An antibody Fv against a STAS domain protein from Plesiomonas shigelloides

The starting design was an antibody Fv whose VH and VL loops lay across a largely helical face of its target, a putative NTP binding protein with a STAS domain from Plesiomonas shigelloides. All structures and binding outcomes described here were computed, not measured.

Target sequence: MAERLLWRSEAAPHFALEGELDRETLLSLWPQREKLLPAGESVLDLSRLSRIDSAGLAFLMTLLVDAERRGSQCRLVQVPLAMQTLISLSNLTEIMAPYMPSGTN

Starting design: VH: QVQLVQSGAEVKKPGASVKVSCKAFGYTFEDYFVHWVRQAPGQGLEWVGWILIDLGYTNYAQKFQGRVTMTRDTSISTAYMELSRLRSDDTAVYYCARVDFVDGEDIIWGQGTMVTVSS VL: DIQMTQSPSSVSASVGDRVTIACRASESIFNEFNWYQQRPGKAPQLLIYAVTNLQSGVPSRFSGSGSGTDFTLTINSLQPEDFATYYCQQDMPFKLTFGGGTKLEIK

The predicted pose of the binder on its target:
């Protein structure tokens, strides 16, 4: 059975999120959301994220914010254009900036 | 039962401020955004802004920038909206709402707070 | 900012009629589009989410359609309880944008 959304633990502290992140698929990760990111620095690679909607962006933001409160610092890399567009349309550019490196993704 | 319970009706004079409270029950308050929406008598719904409860980040509609402040107290699961320099066209029912993006089924609305601004 | 324009602003209809309400977004939007029903003195209640999906407990006489910038709410065979004001709404967790409303009145 192919998963529509997959959270991958690469070589720690590197993680990847693959597939479709939306209102339906985020439910597979929601119960464990507080355990997805470790304490300390981590990297979440989004290069294989094929689809995202605004609910998916809200989930990611919740995940990053909650992890920061618990002492984690996660950096997003390879952020898709669709996600960058959603961030801009949602007026979240400044709020998301700490989690996103400048330059090319 | 998930619900939002708001403070009671307010009558204010022009130039004053009002602070409306919104107490959450039945869910993890920190996990969600709380939105504020108002409705003037006989008019449509107008978005005022949101607060991300966990870290207190806010986003306000342009019309309200400089006059609205949204805060929260997580120890009592309560969100607040304060509107300053009131004028008569601020007369409206003010709603708090939890936007549920997790299951996509419901926005949970408070019962509304009537704020009347009159000389 | 995205603007939502509803038409008509009001409509008079009889029980049993079919009514269609239109909503146009100023920019193309994804499937983040809802319809709300509001009875006098009450908070709005979600009717249809993600363009076409009926909220739990909503009768099948309600349907939604559309894509891009143009969206439609259809009520088949109106019932007395359907006379209310209807709002379209762009459902983004970060910004709620409502249409101006359509008041559905009994003829």
């Amino acid at each position: 059975m192919a998963e529509r959304l997959l959270w991958r633990s690469e070589a720690a502290p590197h993680f990847a999120l693959e597939g479709e992140l939306d209102r339906e698929t985020l439910l597979s990760l929601w119960p464990q959301r507080e355990k997805l990111l470790p304490a300390g620095e981590s990297v979440l690679d989004l290069s294989r994220l094929s689809r995202i909607d605004s609910a998916g962006l809200a989930f990611l933001m919740t995940l990053l914010v909650d992890a920061e409160r618990r002492g984690s610092q996660c950096r997003l890399v390879q952020v898709p254009l669709a996600m960058q567009t959603l961030i801009s349309l949602s007026n979240l550019t400044e709020i998301m900036a700490p989690y996103m490196p400048s330059g090319t993704n | 039962q998930v619900q939002l319970v708001q403070s009671g009706a307010e009558v204010k004079k022009p130039g004053a401020s009002v602070k409306v409270s919104c107490k959450a029950f039945g869910y993890t308050f920190e996990d969600y955004f709380v939105h504020w929406v108002r409705q003037a008598p006989g008019q449509g719904l107008e978005w005022v802004g949101w607060i991300l409860i966990d870290l207190g980040y806010t986003n306000y509609a342009q019309k309200f920038q400089g006059r609205v402040t949204m805060t929260r107290d997580t120890s009592i699961s309560t969100a607040y909206m304060e509107l300053s320099r009131l004028r008569s066209d601020d007369t409206a029912v003010y709603y708090c709402a939890r936007v549920d993006f997790v299951d996509g089924e419901d926005i949970i609305w408070g019962q509304g707070t009537m704020v009347t601004v009159s000389s | 900012d995205i603007q939502m324009t509803q038409s008509p602003s009001s409509v008079s209809a009889s029980v049993g009629d079919r009514v269609t309400i239109a909503c146009r977004a100023s920019e193309s939007i994804f499937n983040e589009f809802n319809w709300y029903q509001q009875r006098p003195g009450k908070a709005p209640q979600l009717l249809i989410y993600a363009v076409t999906n009926l909220q739990s407990g909503v009768p099948s006489r309600f349907s939604g359609s559309g894509s891009g910038t143009d969206f439609t709410l259809t009520i088949n065979s109106l019932q007395p309880e359907d006379f209310a004001t209807y709002y379209c709404q762009q459902d983004m967790p970060f910004k709620l944008t409502f249409g101006g409303g359509t008041k559905l009145e009994i003829k």

Numbering runs sequentially along each chain. Binder residues carry the prefix VH or VL, and residues without one belong to the target.

Two phenylalanines sat at the heart of the interface. VH F101 nestled among target W30, A55, A58 and F59, while VL F94 lay against L57, A58, M61, S90 and L92. Beside them, CDR-H2 covered the nonpolar side chains of V65, L92 and I95. Salt bridges joined VH D31 to R33 and VH D54 to R69. Each round was compared with the parent, meaning the best design up to that point.

Round 1 made the swap VH E105A in CDR-H3, and predicted binding was weaker. The glutamate had no steady partner on the target, and the variant could not be placed reliably, so the contacts did not explain the loss.

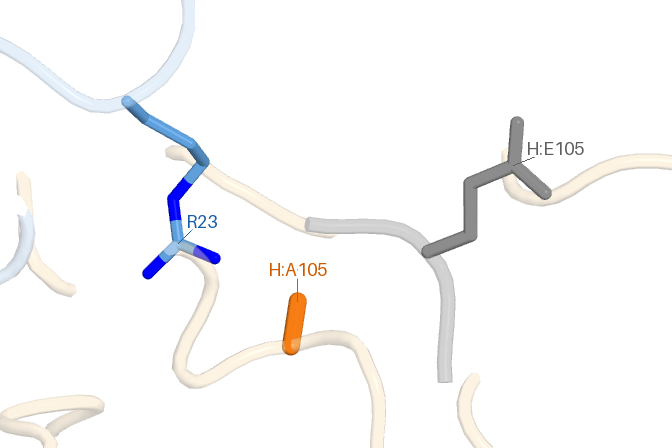
VH E105A laid onto the parent's pose near target R23, with the old side chain gray, the new one orange and the target's residues blue. Each close-up shows one of several predicted models, with close polar atoms joined by dashes; the discussion ignores those that don't recur across predictions.

Round 2 combined VH E30W/F101W with VL F94T and gave a far poorer predicted binder. VH E30 had only grazed R69, but both central phenylalanines were replaced, one by a bulkier ring and the other by a small polar side chain. No trustworthy pose emerged. Disruption of the nonpolar core was a likely cause, though no single swap could be blamed.

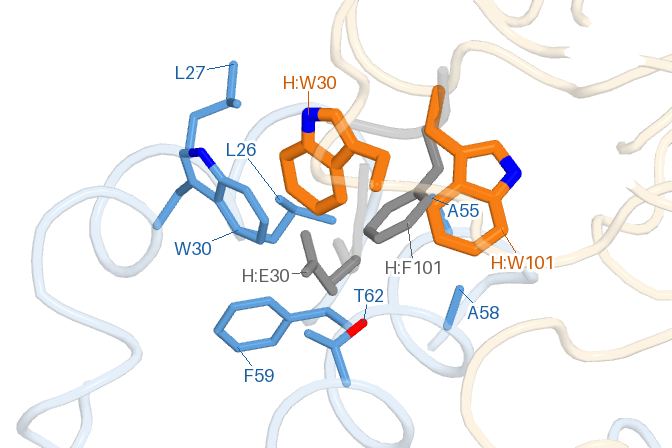
VH F101W and VH E30W, shown with target residues including W30, A55, A58 and F59.

In round 3, VH G104R with VL F94N was predicted to impair binding severely. The variant's placement was uncertain, but the parent suggested two possible reasons. Asparagine could hardly cover the nonpolar patch beneath VL F94, and arginine brought a positive charge to a CDR-H3 position beside target R23.

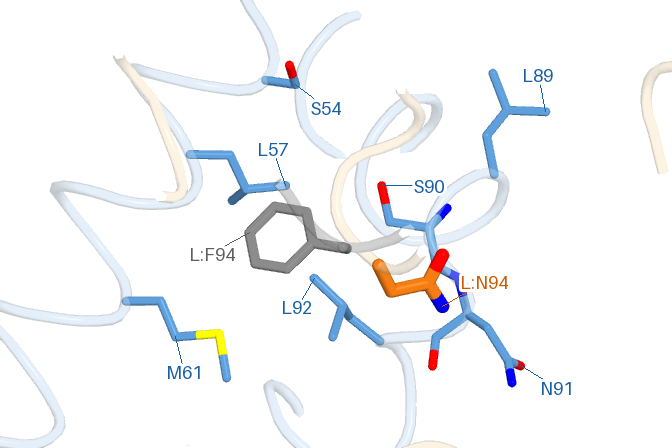
VL F94N laid onto the parent's pose, with target L57, M61, S90 and L92.

Round 4 tried VH V102I in CDR-H3, and the modelled interaction got weaker. The valine had rested on target W30. Isoleucine added just one carbon, and without a dependable pose the reason for the loss stayed unclear.

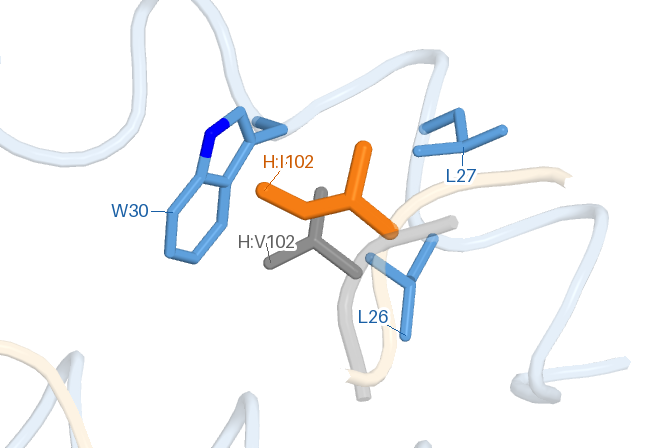
VH V102I beside target L26, L27 and W30.

Round 5 joined VH Y57W/V102I to VL Q55H, and predicted binding was reduced. In CDR-H2, the tyrosine had leaned on I95, and tryptophan reached M61, V65 and Y99 as well. The isoleucine kept W30 and added L26 and a backbone hydrogen bond to R23, while VL position 55 made no steady contact in either form. Elsewhere, VH D31 lost its salt bridge to R33, VH F33 left M61, and VH D54 left V65. Those losses may have outweighed the local gains.

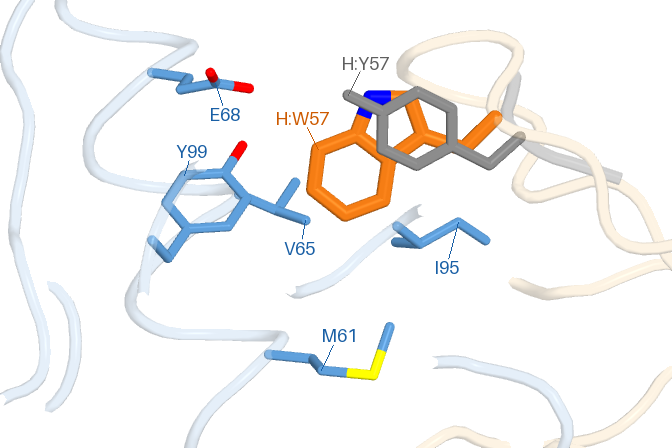
VH Y57W with target M61, V65, I95 and Y99.

With VL P93T in round 6, predicted binding was much weaker. This CDR-L3 proline had sat against S54 and A58, and the threonine variant could not be positioned with confidence. Proline restricts the backbone, so in this parent it may have helped hold the neighbouring VL F94 in place.

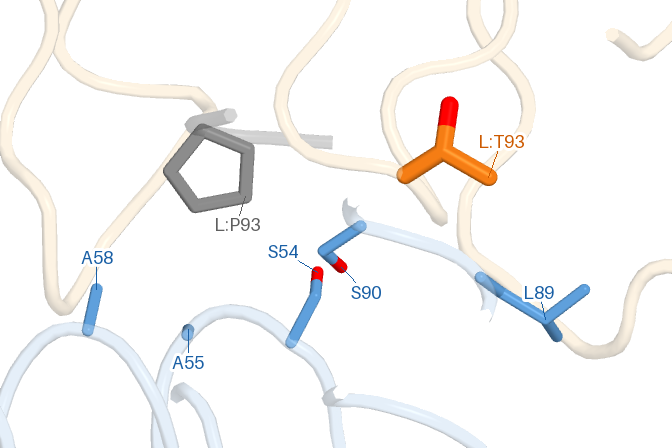
VL P93T laid onto the parent's pose, near target S54, A58, L89 and S90.

Round 7 tested VH Y57W alone and produced a poorer predicted binder. The tyrosine had contacted I95, but the position of the larger ring was uncertain. Tryptophan apparently did not suit the loop as it then stood.

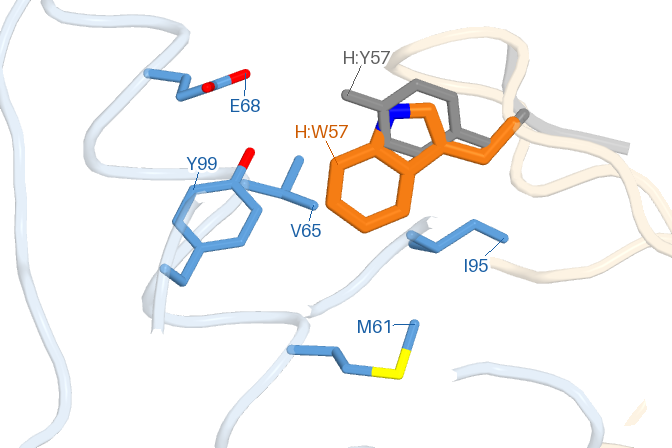
VH Y57W among target M61, V65, E68, I95 and Y99.

Round 8, VH G104L, left predicted binding about the same. Leucine settled against R23, which the glycine had scarcely reached, and other VH residues picked up L26, T62 and R69. Meanwhile the salt bridge to R33 disappeared, as did the contacts of VH D54 with V65 and VH F101 with A55. Gains and losses seemed to cancel, and the swap was not kept.

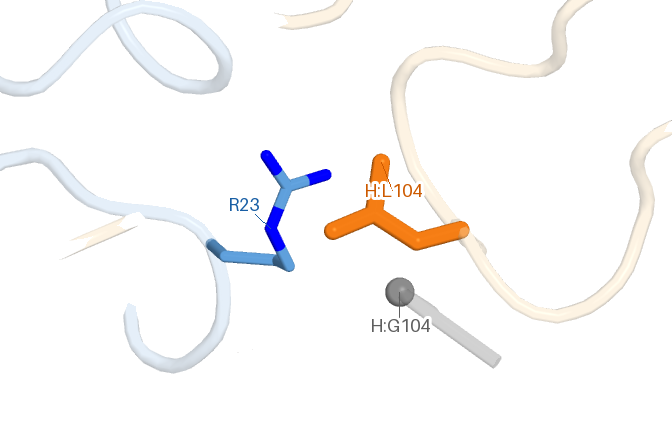
VH G104L next to target R23.

In round 9, VH L52V/D54Y in CDR-H2 made the modelled interaction far weaker. The leucine had brushed M61 and V65, while the aspartate had lain on V65 and paired with R69, close to the like charge of D66. No reliable pose was found. Trading a salt bridge for a bulky ring could have been costly, as could shortening the leucine.

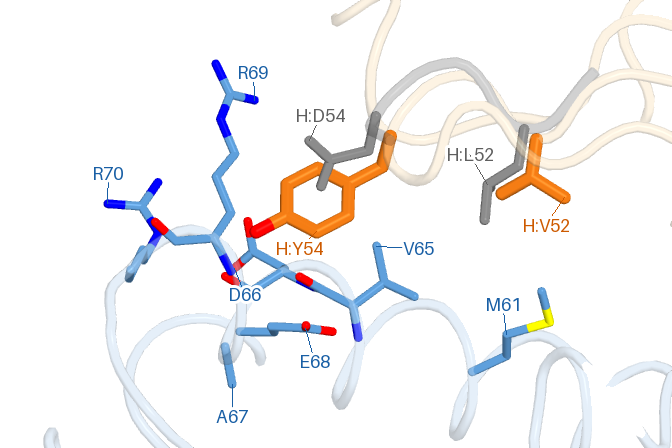
VH L52V/D54Y laid onto the parent's pose, with target M61, V65, D66 and R69.

Round 10 introduced VH L55A, also in CDR-H2, and predicted binding was stronger. Leucine had pressed against V65, whereas alanine only skimmed it, so added contact could not explain the gain. The smaller side chain perhaps eased crowding between loop and helix. This variant replaced the starting design as the parent.

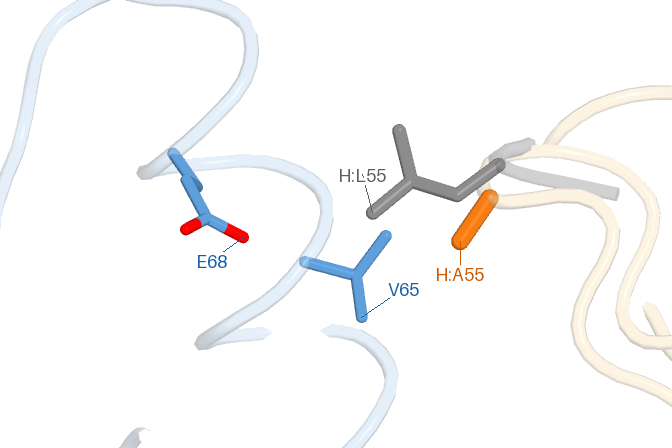
VH L55A beside target V65 and E68.

Round 11 put VH Y57W into that parent, and predicted binding was essentially unchanged. Tryptophan again extended the contact from I95 to M61, V65 and Y99. The penalty seen in round 7 was gone, possibly because VH A55 left more room near V65, but wider coverage brought no clear benefit and the tyrosine stayed.

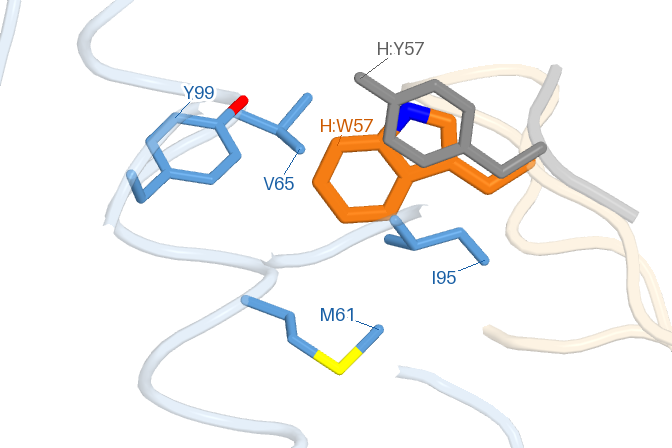
VH Y57W against target M61, V65, I95 and Y99.

The pair VH D54K/Y57W in round 12 was predicted to improve binding. Aspartate had been attracted to R69 but lay near the negative D66. Lysine formed a salt bridge with D66 and still lay along V65 and R69, while VH E30 took over the pairing with R69. The tryptophan covered the same patch as before, VH F33 gained A58, and VH D103 gained L27. Since tryptophan alone had made little difference, the gain pointed to the charge reversal, at least with tryptophan present. Both swaps were carried forward.

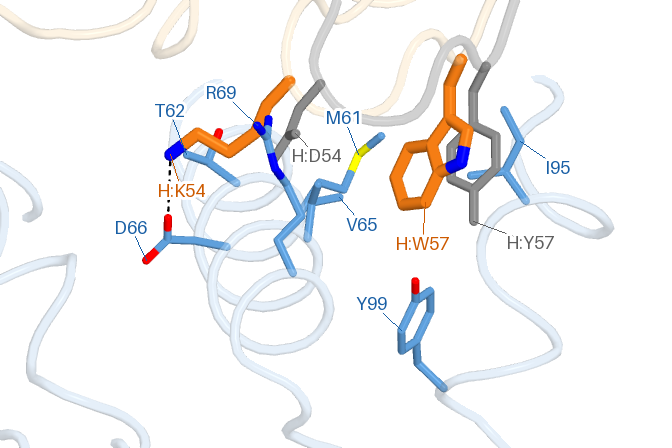
VH D54K/Y57W with target M61, V65, D66, R69, I95 and Y99.

Round 13 combined VH L52M/V102I with VL N31D and yielded a better predicted binder. Methionine lay on M61, as leucine had in the parent. Isoleucine kept W30 but gave up L26. In CDR-L1, aspartate preserved the hydrogen bond to S54 while placing a negative charge near D53. These contacts offered no clear explanation, and VH V102I alone had been unfavourable in the starting design, so the credit could not be assigned. All three swaps entered the parent.

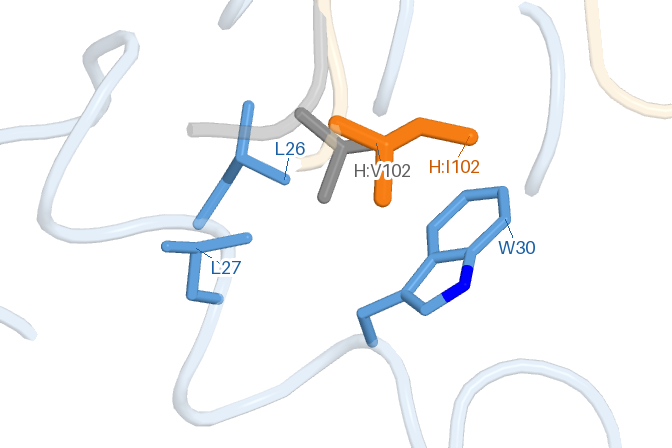
VH V102I with target L26, L27 and W30.

After VH D31E/D103N in round 14, predicted binding stayed about level. In CDR-H1, glutamate retained the contact with W30 and the salt bridge to R33, but approached the like charge of E34. VH K54 also came near R33, and VH position 103 just brushed L27 in either form. The main interactions were preserved, and neither swap was adopted.

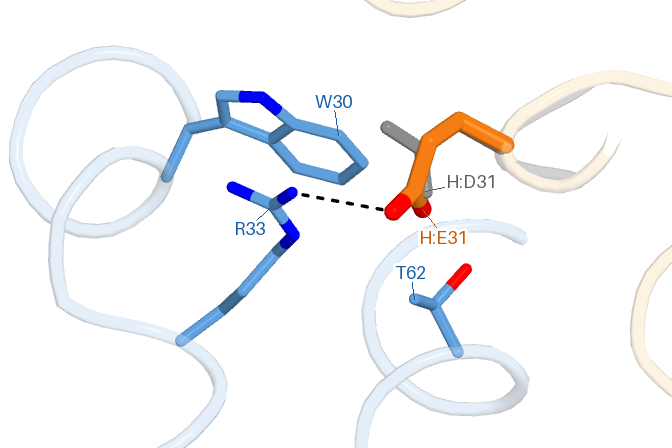
VH D31E near target W30, R33 and T62.

Round 15 isolated VH D103N, with no appreciable change in predicted binding. Aspartate and asparagine made the same glancing contact with L27, suggesting that this charge mattered little. The parent was retained.

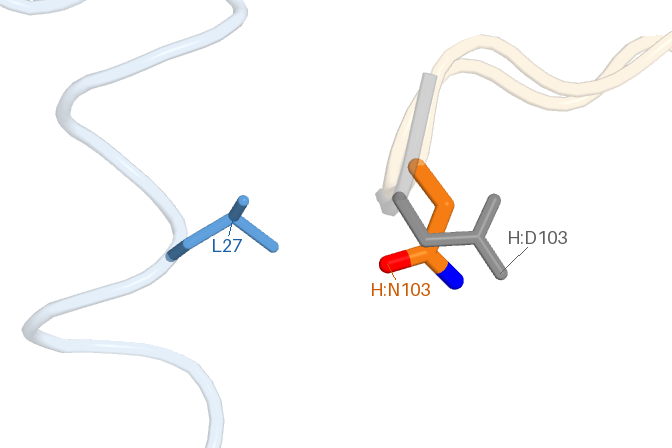
VH D103N beside target L27.

In round 16, VH D103V with VL D91E/F94N was predicted to impair binding. The valine reached R23 and E24, and its CDR-H3 neighbours gained L26 and L27. VL position 91, however, exchanged its salt bridge to R23 for a backbone hydrogen bond to S54, and VL P93 shifted from A58 to L57. VL N94 only grazed S54 and A58, giving up the broad contact of the phenylalanine. Losing the ring and the salt bridge probably outweighed the gains, and the swaps were dropped.

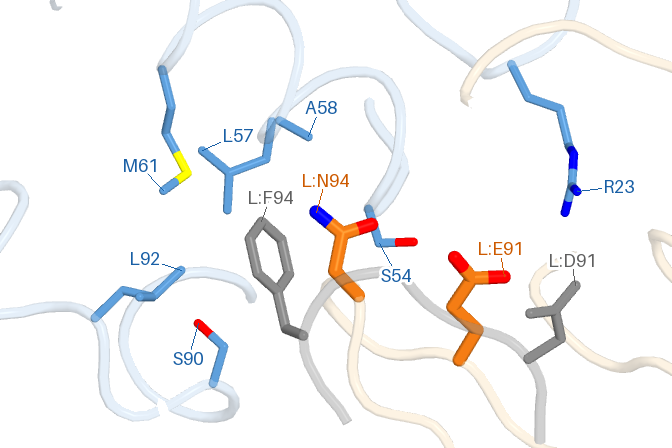
VL D91E/F94N with target R23, S54, L57, A58, M61 and L92.

Round 17 tried VH W50V/M52L/E105I, and predicted binding was greatly reduced. The CDR-H2 tryptophan had rested on L92, whereas valine found no steady contact. Leucine met M61 more faintly than methionine had, and VH position 105 remained at the fringe of R23. VH K54 also lost T62, although VL D1 gained a hydrogen bond to N91. Thinner packing under CDR-H2 was a plausible cause, but removing VH E105 had also been costly in round 1. The parent stood.

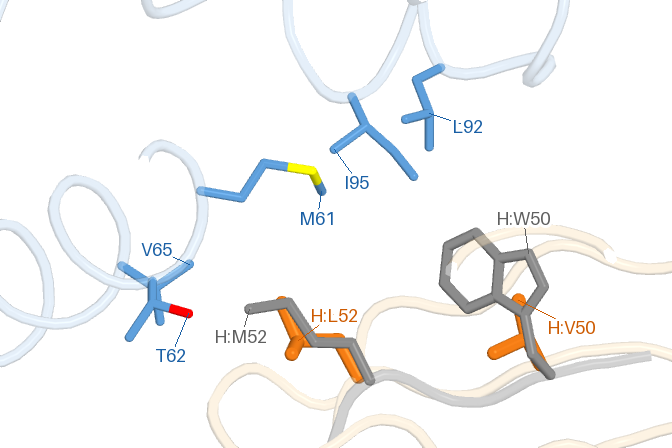
VH W50V/M52L with target M61, T62, V65, L92 and I95.

Round 18 returned to VL P93T, and predicted binding was about unchanged. Threonine traded the proline's contacts with S54 and A58 for L89 and a backbone hydrogen bond to S90, which VL F94 let go. VH F33 gained M61, VH M52 gained T62, and VL E32 formed a hydrogen bond to S54. This parent seemed able to absorb a swap that the starting design could not, but the proline was kept.

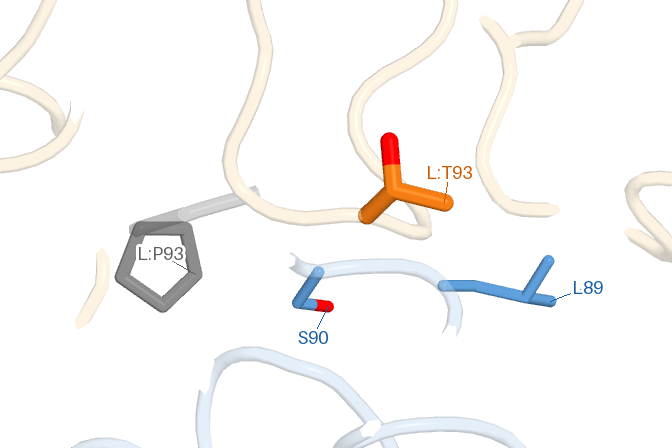
VL P93T near target L89 and S90, with the parent laid onto the variant's pose.

The best design was therefore the one from round 13, carrying VH L52M/D54K/L55A/Y57W/V102I and VL N31D. It was a far better predicted binder than the start, and its interface was modelled with confidence.

Final design: VH: QVQLVQSGAEVKKPGASVKVSCKAFGYTFEDYFVHWVRQAPGQGLEWVGWIMIKAGWTNYAQKFQGRVTMTRDTSISTAYMELSRLRSDDTAVYYCARVDFIDGEDIIWGQGTMVTVSS VL: DIQMTQSPSSVSASVGDRVTIACRASESIFDEFNWYQQRPGKAPQLLIYAVTNLQSGVPSRFSGSGSGTDFTLTINSLQPEDFATYYCQQDMPFKLTFGGGTKLEIK

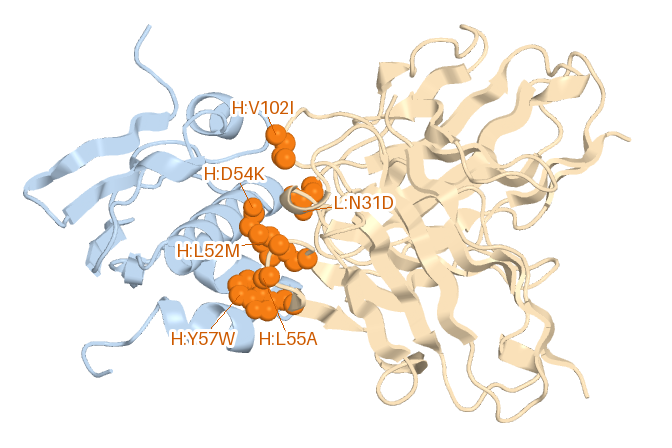
The whole final complex, with the target pale blue, the binder pale orange and the side chains that differ from the start as orange spheres.

So what did this target want from a binder? The predictions favoured an aromatic core, with VH F101 against W30, A55, A58 and F59, VL F94 across L57, A58, M61 and L92, and VH W50 on L92. Every variant that replaced one of these was a poorer predicted binder, although each also carried other swaps.

Along the helix bearing M61 and V65, the predictions favoured a small residue at VH 55 and a lysine at VH 54 to pair with D66. Tryptophan at VH 57 was tolerated once VH 55 was small. Nonpolar side chains at VH 52 and VH 102 covered M61 and W30. Around this core, the best model matched the target's arginines with acidic residues: VH E30 with R69, VH D31 with R33, and VL E32 and VL D91 with R23.

The predictions argued against small polar residues at VL 94 and against replacing VH E105, despite its sparse contacts. Proline remained the safer choice at VL 93. They gave little reason to add bulk merely to touch more of the target, and favoured keeping the aromatic core intact while matching size and charge around it.